# Mutants of a nanobody designed against a bacterial mRNA interferase

The target is a bacterial mRNA interferase.

Target sequence: MATFVPRKGDFVELSFRPDHGHEQHGRRPALVVSNDLFQRATGLCVVCPITRTDRKHPFHVPIPAGLGVDGVVLTDQVRSVDARAREARRLGRAPDALLDEVLAILDAVLF

Starting nanobody, numbered sequentially along the chain: QVQLQESGGGLVQAGGSLRLSCAASGNISKISNMGWYRQAPGKEREFVAAIYLTGTTLYADSVKGRFTISRDNAKNTVYLQMNSLKPEDTAVYYCASVVYNYWGQGTQVTVSS

Backbone model:
Amino acid sequence: MATFVPRKGDFVELSFRPDHGHEQHGRRPALVVSNDLFQRATGLCVVCPITRTDRKHPFHVPIPAGLGVDGVVLTDQVRSVDARAREARRLGRAPDALLDEVLAILDAVLF
Amino acid sequence: QVQLQESGGGLVQAGGSLRLSCAASGNISKISNMGWYRQAPGKEREFVAAIYLTGTTLYADSVKGRFTISRDNAKNTVYLQMNSLKPEDTAVYYCASVVYNYWGQGTQVTVSS
């Protein structure tokens, strides 16, 4: 069992190999955007994937330099995942400004 | 919810400089990735520059090195400093937060040769 419980604002690394089956693409970074209540209630977390390819899309949020995680946060690819099954590991914490921007964009998308 | 008001447009000679301002009011806690777009007659609106809450900036290739976007959080104002202006920069310039579909009324910039 994983000893790590994702929190809103964590940068995490996720695996696409949730079982003993076929190899998937490797581990990919993501930003956790779900709160603790949702995660405890469902066993899932909601994440925005991170990619190094910056297409200058208004829904993609650049990550500031110096955080150990590079690229852009893909708010348009937000998804629910089982972090334990995907062997989530913490890579660090997003600065409040980055998390606030991602959450503001998700709010704009949903409402 | 959010009102965006541009100012600072006008007529300028090629090679000159101009600074545009965009004042935001209303429920500004919802503003994300403020930016500038422009539209020349007969053309589609195009991206010029954006600034994120993190302070990170992004520019269209056509203006990189000549234009600078900045933000004054105390005044809820975003600026576009435009240097080394060219006639092809002539357009109506719009301040926007595209993800919320908030747009200003636009300000005319005309660069004469």

All structures and binding outcomes described here are computed predictions, not measurements.

## 1. N33P

The first mutant places proline at binder position 33, in CDR1. In the starting design, the initial incumbent, N33 hydrogen-bonds to the backbone of target P58 and, through its own backbone, to target E101. Probably, N33P leaves the binder holding the target less tightly, and it is set aside. No reliable pose emerges. Proline lacks both a side-chain amide and a backbone NH, so it may forfeit both bonds.

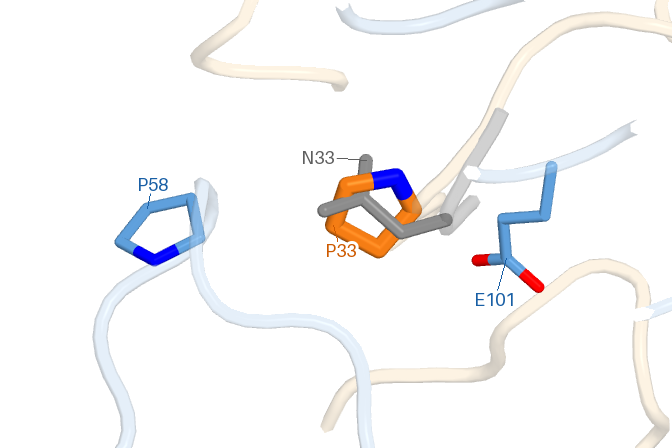
N33P beside target P58 and E101, with the old side chain in gray, the new one in orange and target residues in blue. Throughout, dashed lines are the polar contacts of just the one model drawn; the text follows the consensus of the predictions, so the two can differ.

## 2. N33L

N33L replaces the same asparagine, bonded to target P58 and E101, with a hydrocarbon of similar size. Engineered into the incumbent, the change is predicted to loosen binding, and the placement of the binder becomes uncertain. Leucine retains the backbone NH, which suggests that the missing side-chain bond to P58 matters in this design.

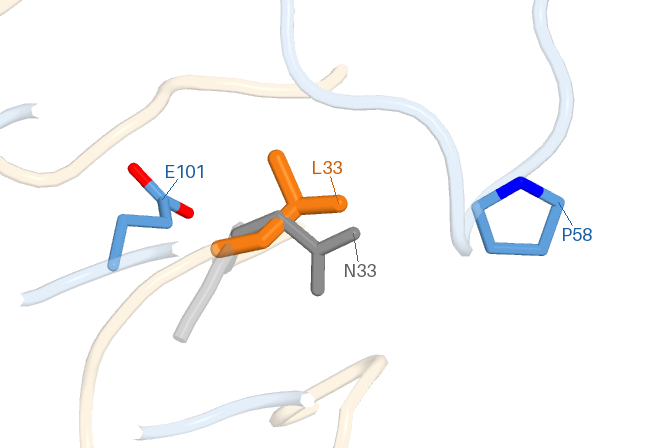
N33L laid onto the earlier design's pose, with target P58 and E101.

## 3. V98I and V99I

Two CDR3 valines each gain a methylene group. Binder V98 rests against target P58, while V99 touches target P58, F59 and I105. Under V98I and V99I together, the predicted affinity moves downward, and both valines stay. The model settles on no clear complex. This hydrophobic patch may have little spare room, though neither change can be singled out.

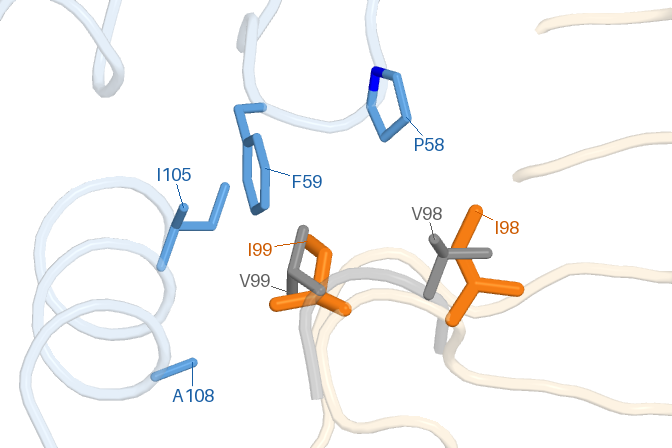
V98I and V99I with target P58, F59, I105 and A108.

## 4. N33A

N33A trims the asparagine that links CDR1 to target P58 and E101 down to a methyl group. Here the change lowers predicted binding and yields no dependable pose. Alanine is unlikely to crowd its neighbours, so lost hydrogen bonding is a more plausible cause than a clash.

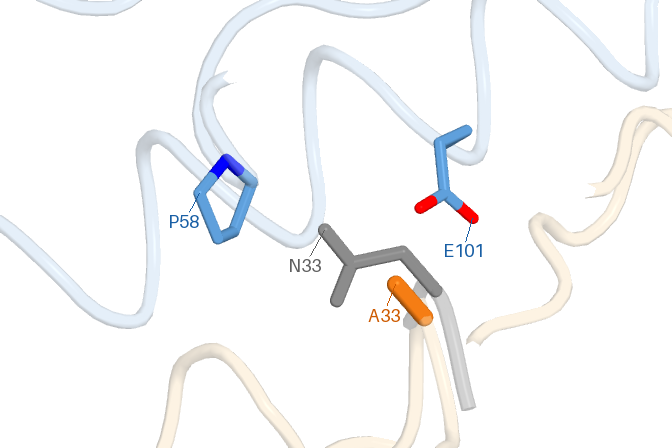
N33A with target P58 and E101.

## 5. N33V

N33V puts a compact, branched side chain in place of the asparagine bonded to target P58 and E101. Probably, it leaves the binder gripping the target less firmly, and its position is again unresolved. Nonpolar residues of several shapes have now fallen short, suggesting that the starting design relies on the amide.

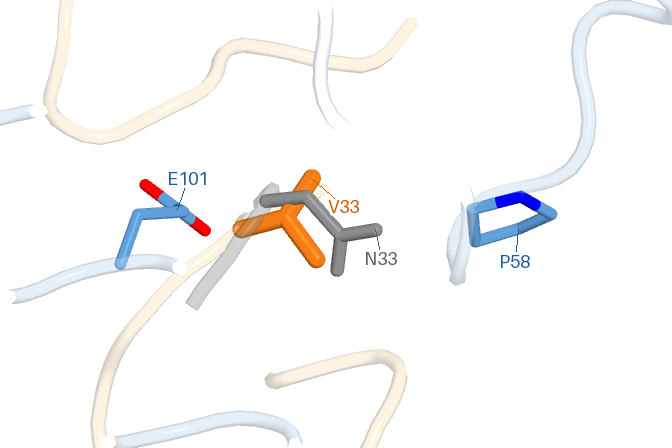
N33V with target P58 and E101.

## 6. S32A

In CDR1, binder S32 hydrogen-bonds to target E101, and S32A removes its hydroxyl. Introduced into the incumbent, the change tightens predicted binding and is carried forward. A32 lies against E101 and also touches I105, on the same target helix. A methyl group plausibly suits this partly hydrophobic surface, and the serine's bond may have been worth little if water could supply an equivalent.

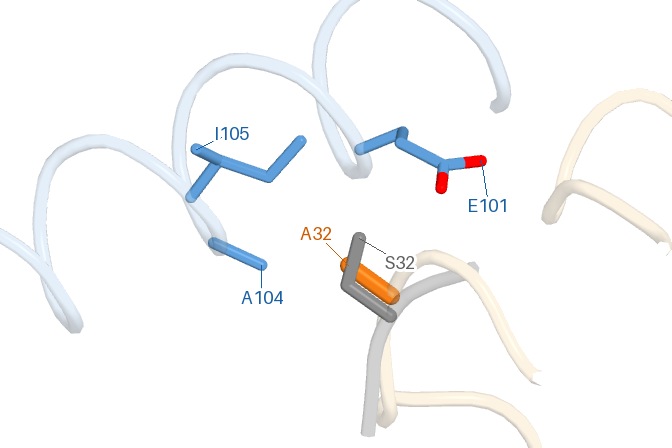
S32A with target E101, A104 and I105.

## 7. T54G

T54G strips the side chain from a CDR2 threonine that nestles against target P64, A97 and L98. Under this change, the computed affinity moves sharply downward, so T54 stays. No trustworthy pose is found. Glycine would leave that nonpolar patch uncovered and could also make the loop more flexible.

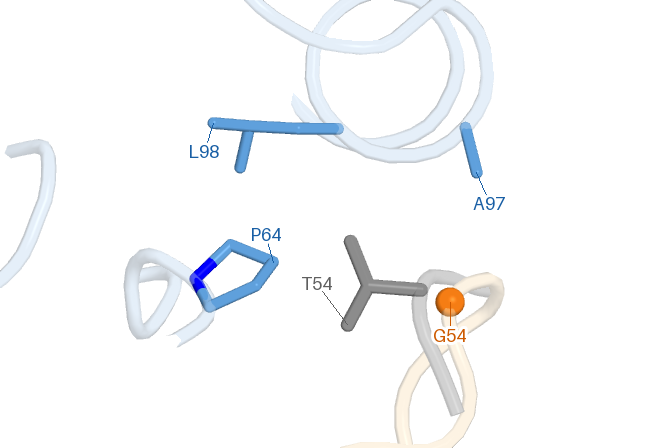
T54G with target P64, A97 and L98.

## 8. A32L

A32L enlarges the incumbent's alanine, which touches target E101 and I105. Here leucine lowers predicted binding, and the model cannot place the binder with confidence. The space beside the target helix may accept a methyl group but not a bulky branch.

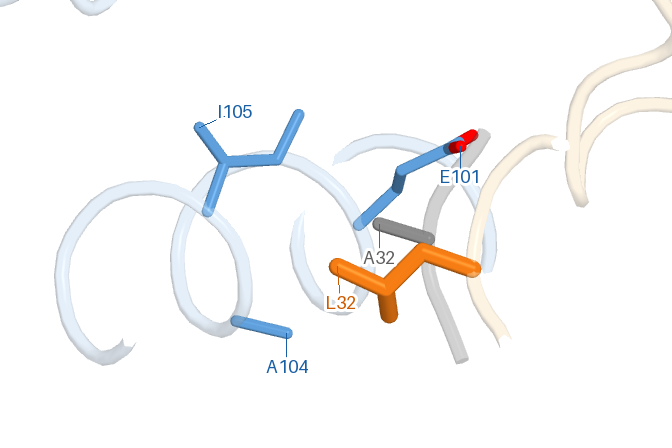
A32L with target E101, A104 and I105.

## 9. A32M

A32M presents a long, flexible side chain where alanine meets target E101 and I105. Probably, it leaves the binder attached less tightly, and no well-defined complex results. Since flexibility does not rescue a larger residue, volume seems the likelier limit.

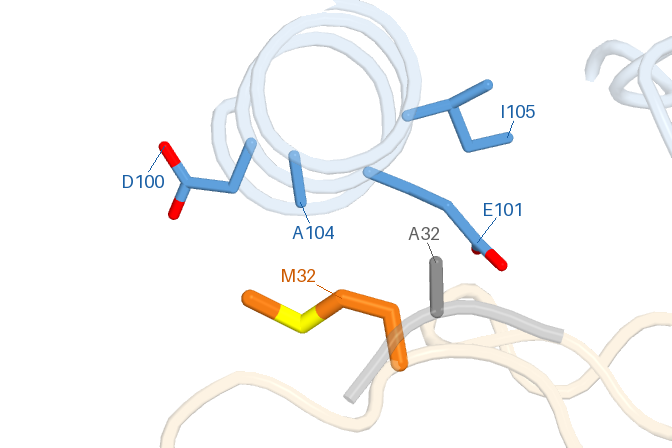
A32M with target D100, E101, A104 and I105.

## 10. A32H

A32H exchanges the methyl group lying on target E101 and I105 for a polar ring. Built into the incumbent, the change is expected to loosen binding, and alanine remains. H32 touches target E101 and A104 but no longer I105. Elsewhere, binder L53 gains contact with target A97, while binder V99 loses target P58. The ring may fit only by shifting the binder away from better packing.

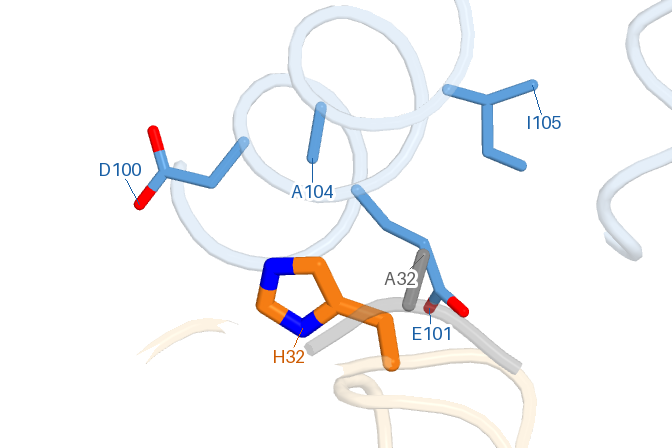
A32H with target D100, E101, A104 and I105.

## 11. L58N

L58N makes a polar residue of the CDR2 leucine that leans on target K56. Under this change, the predicted affinity moves upward, and the mutant, carrying A32 and N58, becomes the incumbent. N58 hydrogen-bonds to target D54, and binder framework residue F47 now contacts K56. An amide probably complements this charged target loop better than leucine does, while F47 offers the lysine's hydrocarbon stem a nonpolar partner.

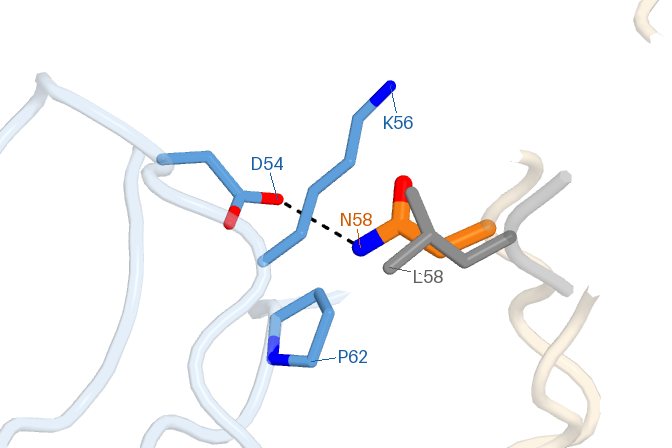
L58N with target D54, K56 and P62.

## 12. Y52I

In the incumbent, Y52 of CDR2 lies against target P62 and E101, and Y52I makes it smaller and aliphatic. Here the change greatly lowers predicted binding and is discarded. The pose is no longer reliable. Aromatic rings stack well on proline, and isoleucine probably lacks the reach and flat face needed to span the target's strand and helix.

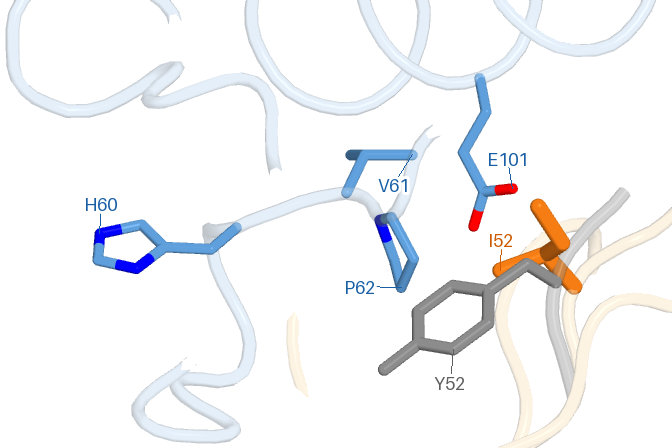
Y52I laid onto the earlier design's pose, with target H60, V61, P62 and E101.

## 13. N33P with A32 and N58 present

N33P returns in the current incumbent, where N33 still bonds to target P58 and E101. Probably, it leaves the binder holding the target about as tightly as before, so the incumbent keeps N33. P33 makes neither hydrogen bond but touches target I105. Binder Y52 gains contact with target V61, and binder V99 loses target P58. The same change was unfavourable in the starting design. A32 and N58 may steady the complex enough for new packing to offset the lost bonds.

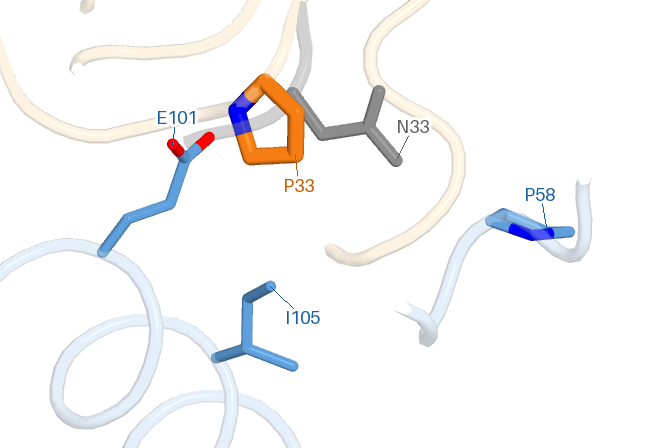
N33P with target P58, E101 and I105.

## 14. A32D

A32D introduces a negative charge where alanine contacts target E101 and I105. Engineered into the incumbent, it loosens modelled binding and is not kept. D32 sits against the like-charged E101 and loses I105. Binder N58 gains a hydrogen bond to target K56, but binder N33 loses its bond to target P58, binder L53 leaves target D100, and the salt bridge from binder D61 to target K56 disappears. Repulsion probably compounds the cost of exceeding alanine's size.

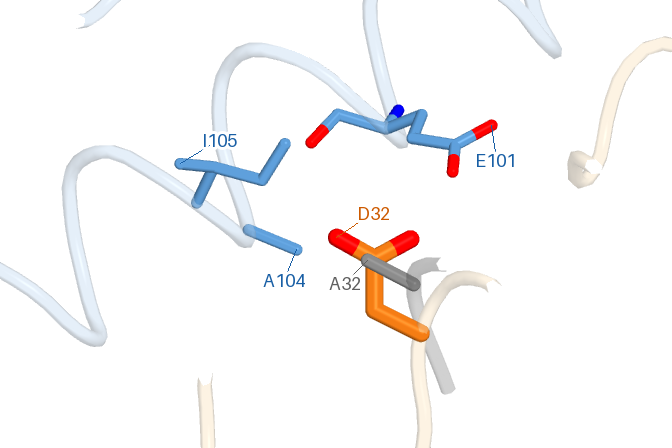
A32D with target E101, A104 and I105.

## 15. I31L and V98P

This mutant combines I31L in CDR1 with V98P in CDR3. Binder I31 has no persistent contact with the target, whereas V98 touches target P58. Under the pair of changes, the predicted affinity moves upward, and both enter the incumbent. L31 likewise makes no lasting contact, and P98 still rests on P58. Target K56 loses its hydrogen bond to the backbone of binder Y59 and its salt bridge to binder D61, so the contacts do not explain the gain. Proline might stiffen CDR3, but neither change is tested alone.

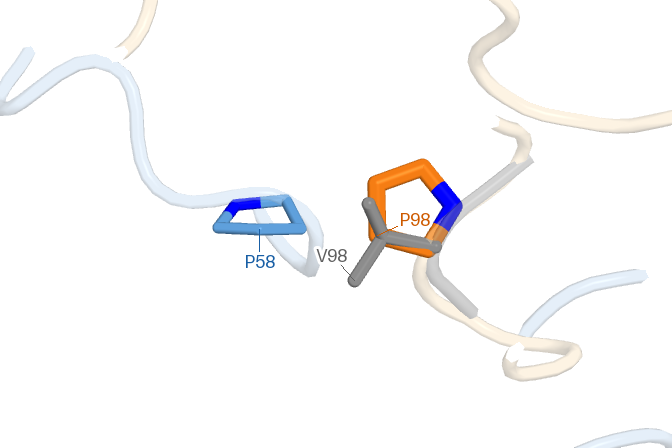
V98P with target P58.

## 16. T56P

T56P alters the CDR2 threonine that sits against target P62. Here proline lowers predicted binding steeply, and the threonine is retained. The model finds no convincing pose. By restricting the backbone and removing its NH, proline may distort the loop that also presents binder Y52, L53 and T54.

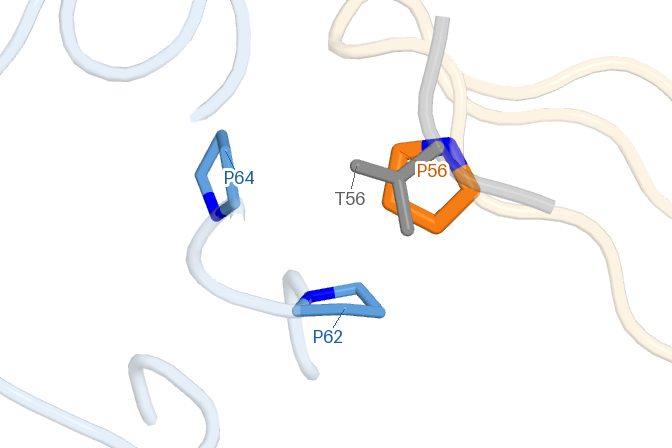
T56P with target P62 and P64.

## 17. V99A

V99A shortens the CDR3 valine that contacts target P58, F59 and I105. Probably, it leaves the binder bound far less tightly, and the incumbent stands. A99 still touches F59 and I105 but no longer reaches P58. Binder A32 loses target E101, although binder Y100 gains a hydrogen bond to the backbone of target A104. Alanine appears to underfill the hydrophobic patch, a loss that the added bond does not repay.

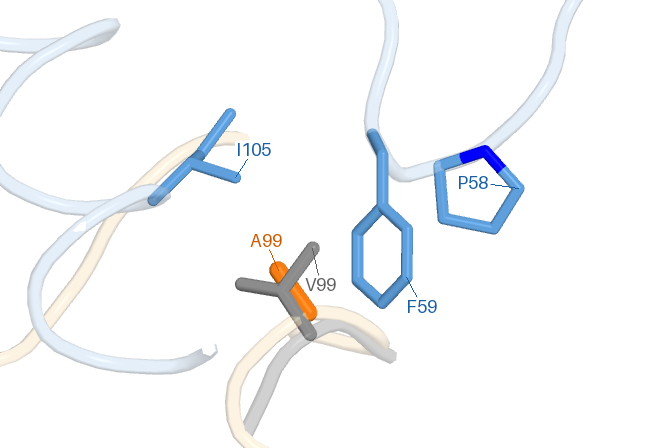
V99A with target P58, F59 and I105.

## The final design and what the target asks of a binder

The best design is mutant 15, which carries I31L, S32A, L58N and V98P. It is predicted to bind far better than the starting nanobody, and its interface is modelled with confidence.

Final sequence: QVQLQESGGGLVQAGGSLRLSCAASGNISKLANMGWYRQAPGKEREFVAAIYLTGTTNYADSVKGRFTISRDNAKNTVYLQMNSLKPEDTAVYYCASPVYNYWGQGTQVTVSS

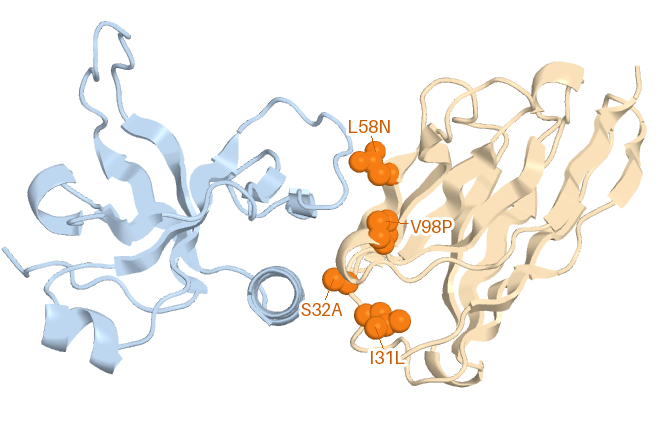
The whole final complex, with the target in pale blue, the binder in pale orange and side chains that differ from the start as orange spheres.

The predictions favour close, size-matched packing against the target helix bearing E101 and I105 and the neighbouring stretch from P58 to P64. On the binder, they prefer aromatic Y52 against target P62 and E101, T54 covering target P64, A97 and L98, T56 beside target P62, and V99 filling the patch of target P58, F59 and I105. Binder position 32 does best with small, nonpolar alanine. Binder L53 on target D100 and E101, and Y100 on target A108, add contacts whose value is untested.

Polar groups are favoured at selected sites. Binder N58 pairs with target D54, and binder N33 bonds to target P58 and E101, although proline can substitute at 33 once A32 and N58 are present. Binder L31 and P98 are supported only as a pair. The final model also leaves binder K64 near the like-charged target K56, with unknown effect.

The predictions disfavour bulk or negative charge at binder position 32, smaller residues at 52, 54 and 99, proline at 56, and isoleucine at both 98 and 99. Nonpolar replacements at 33 also fare worse in the starting design.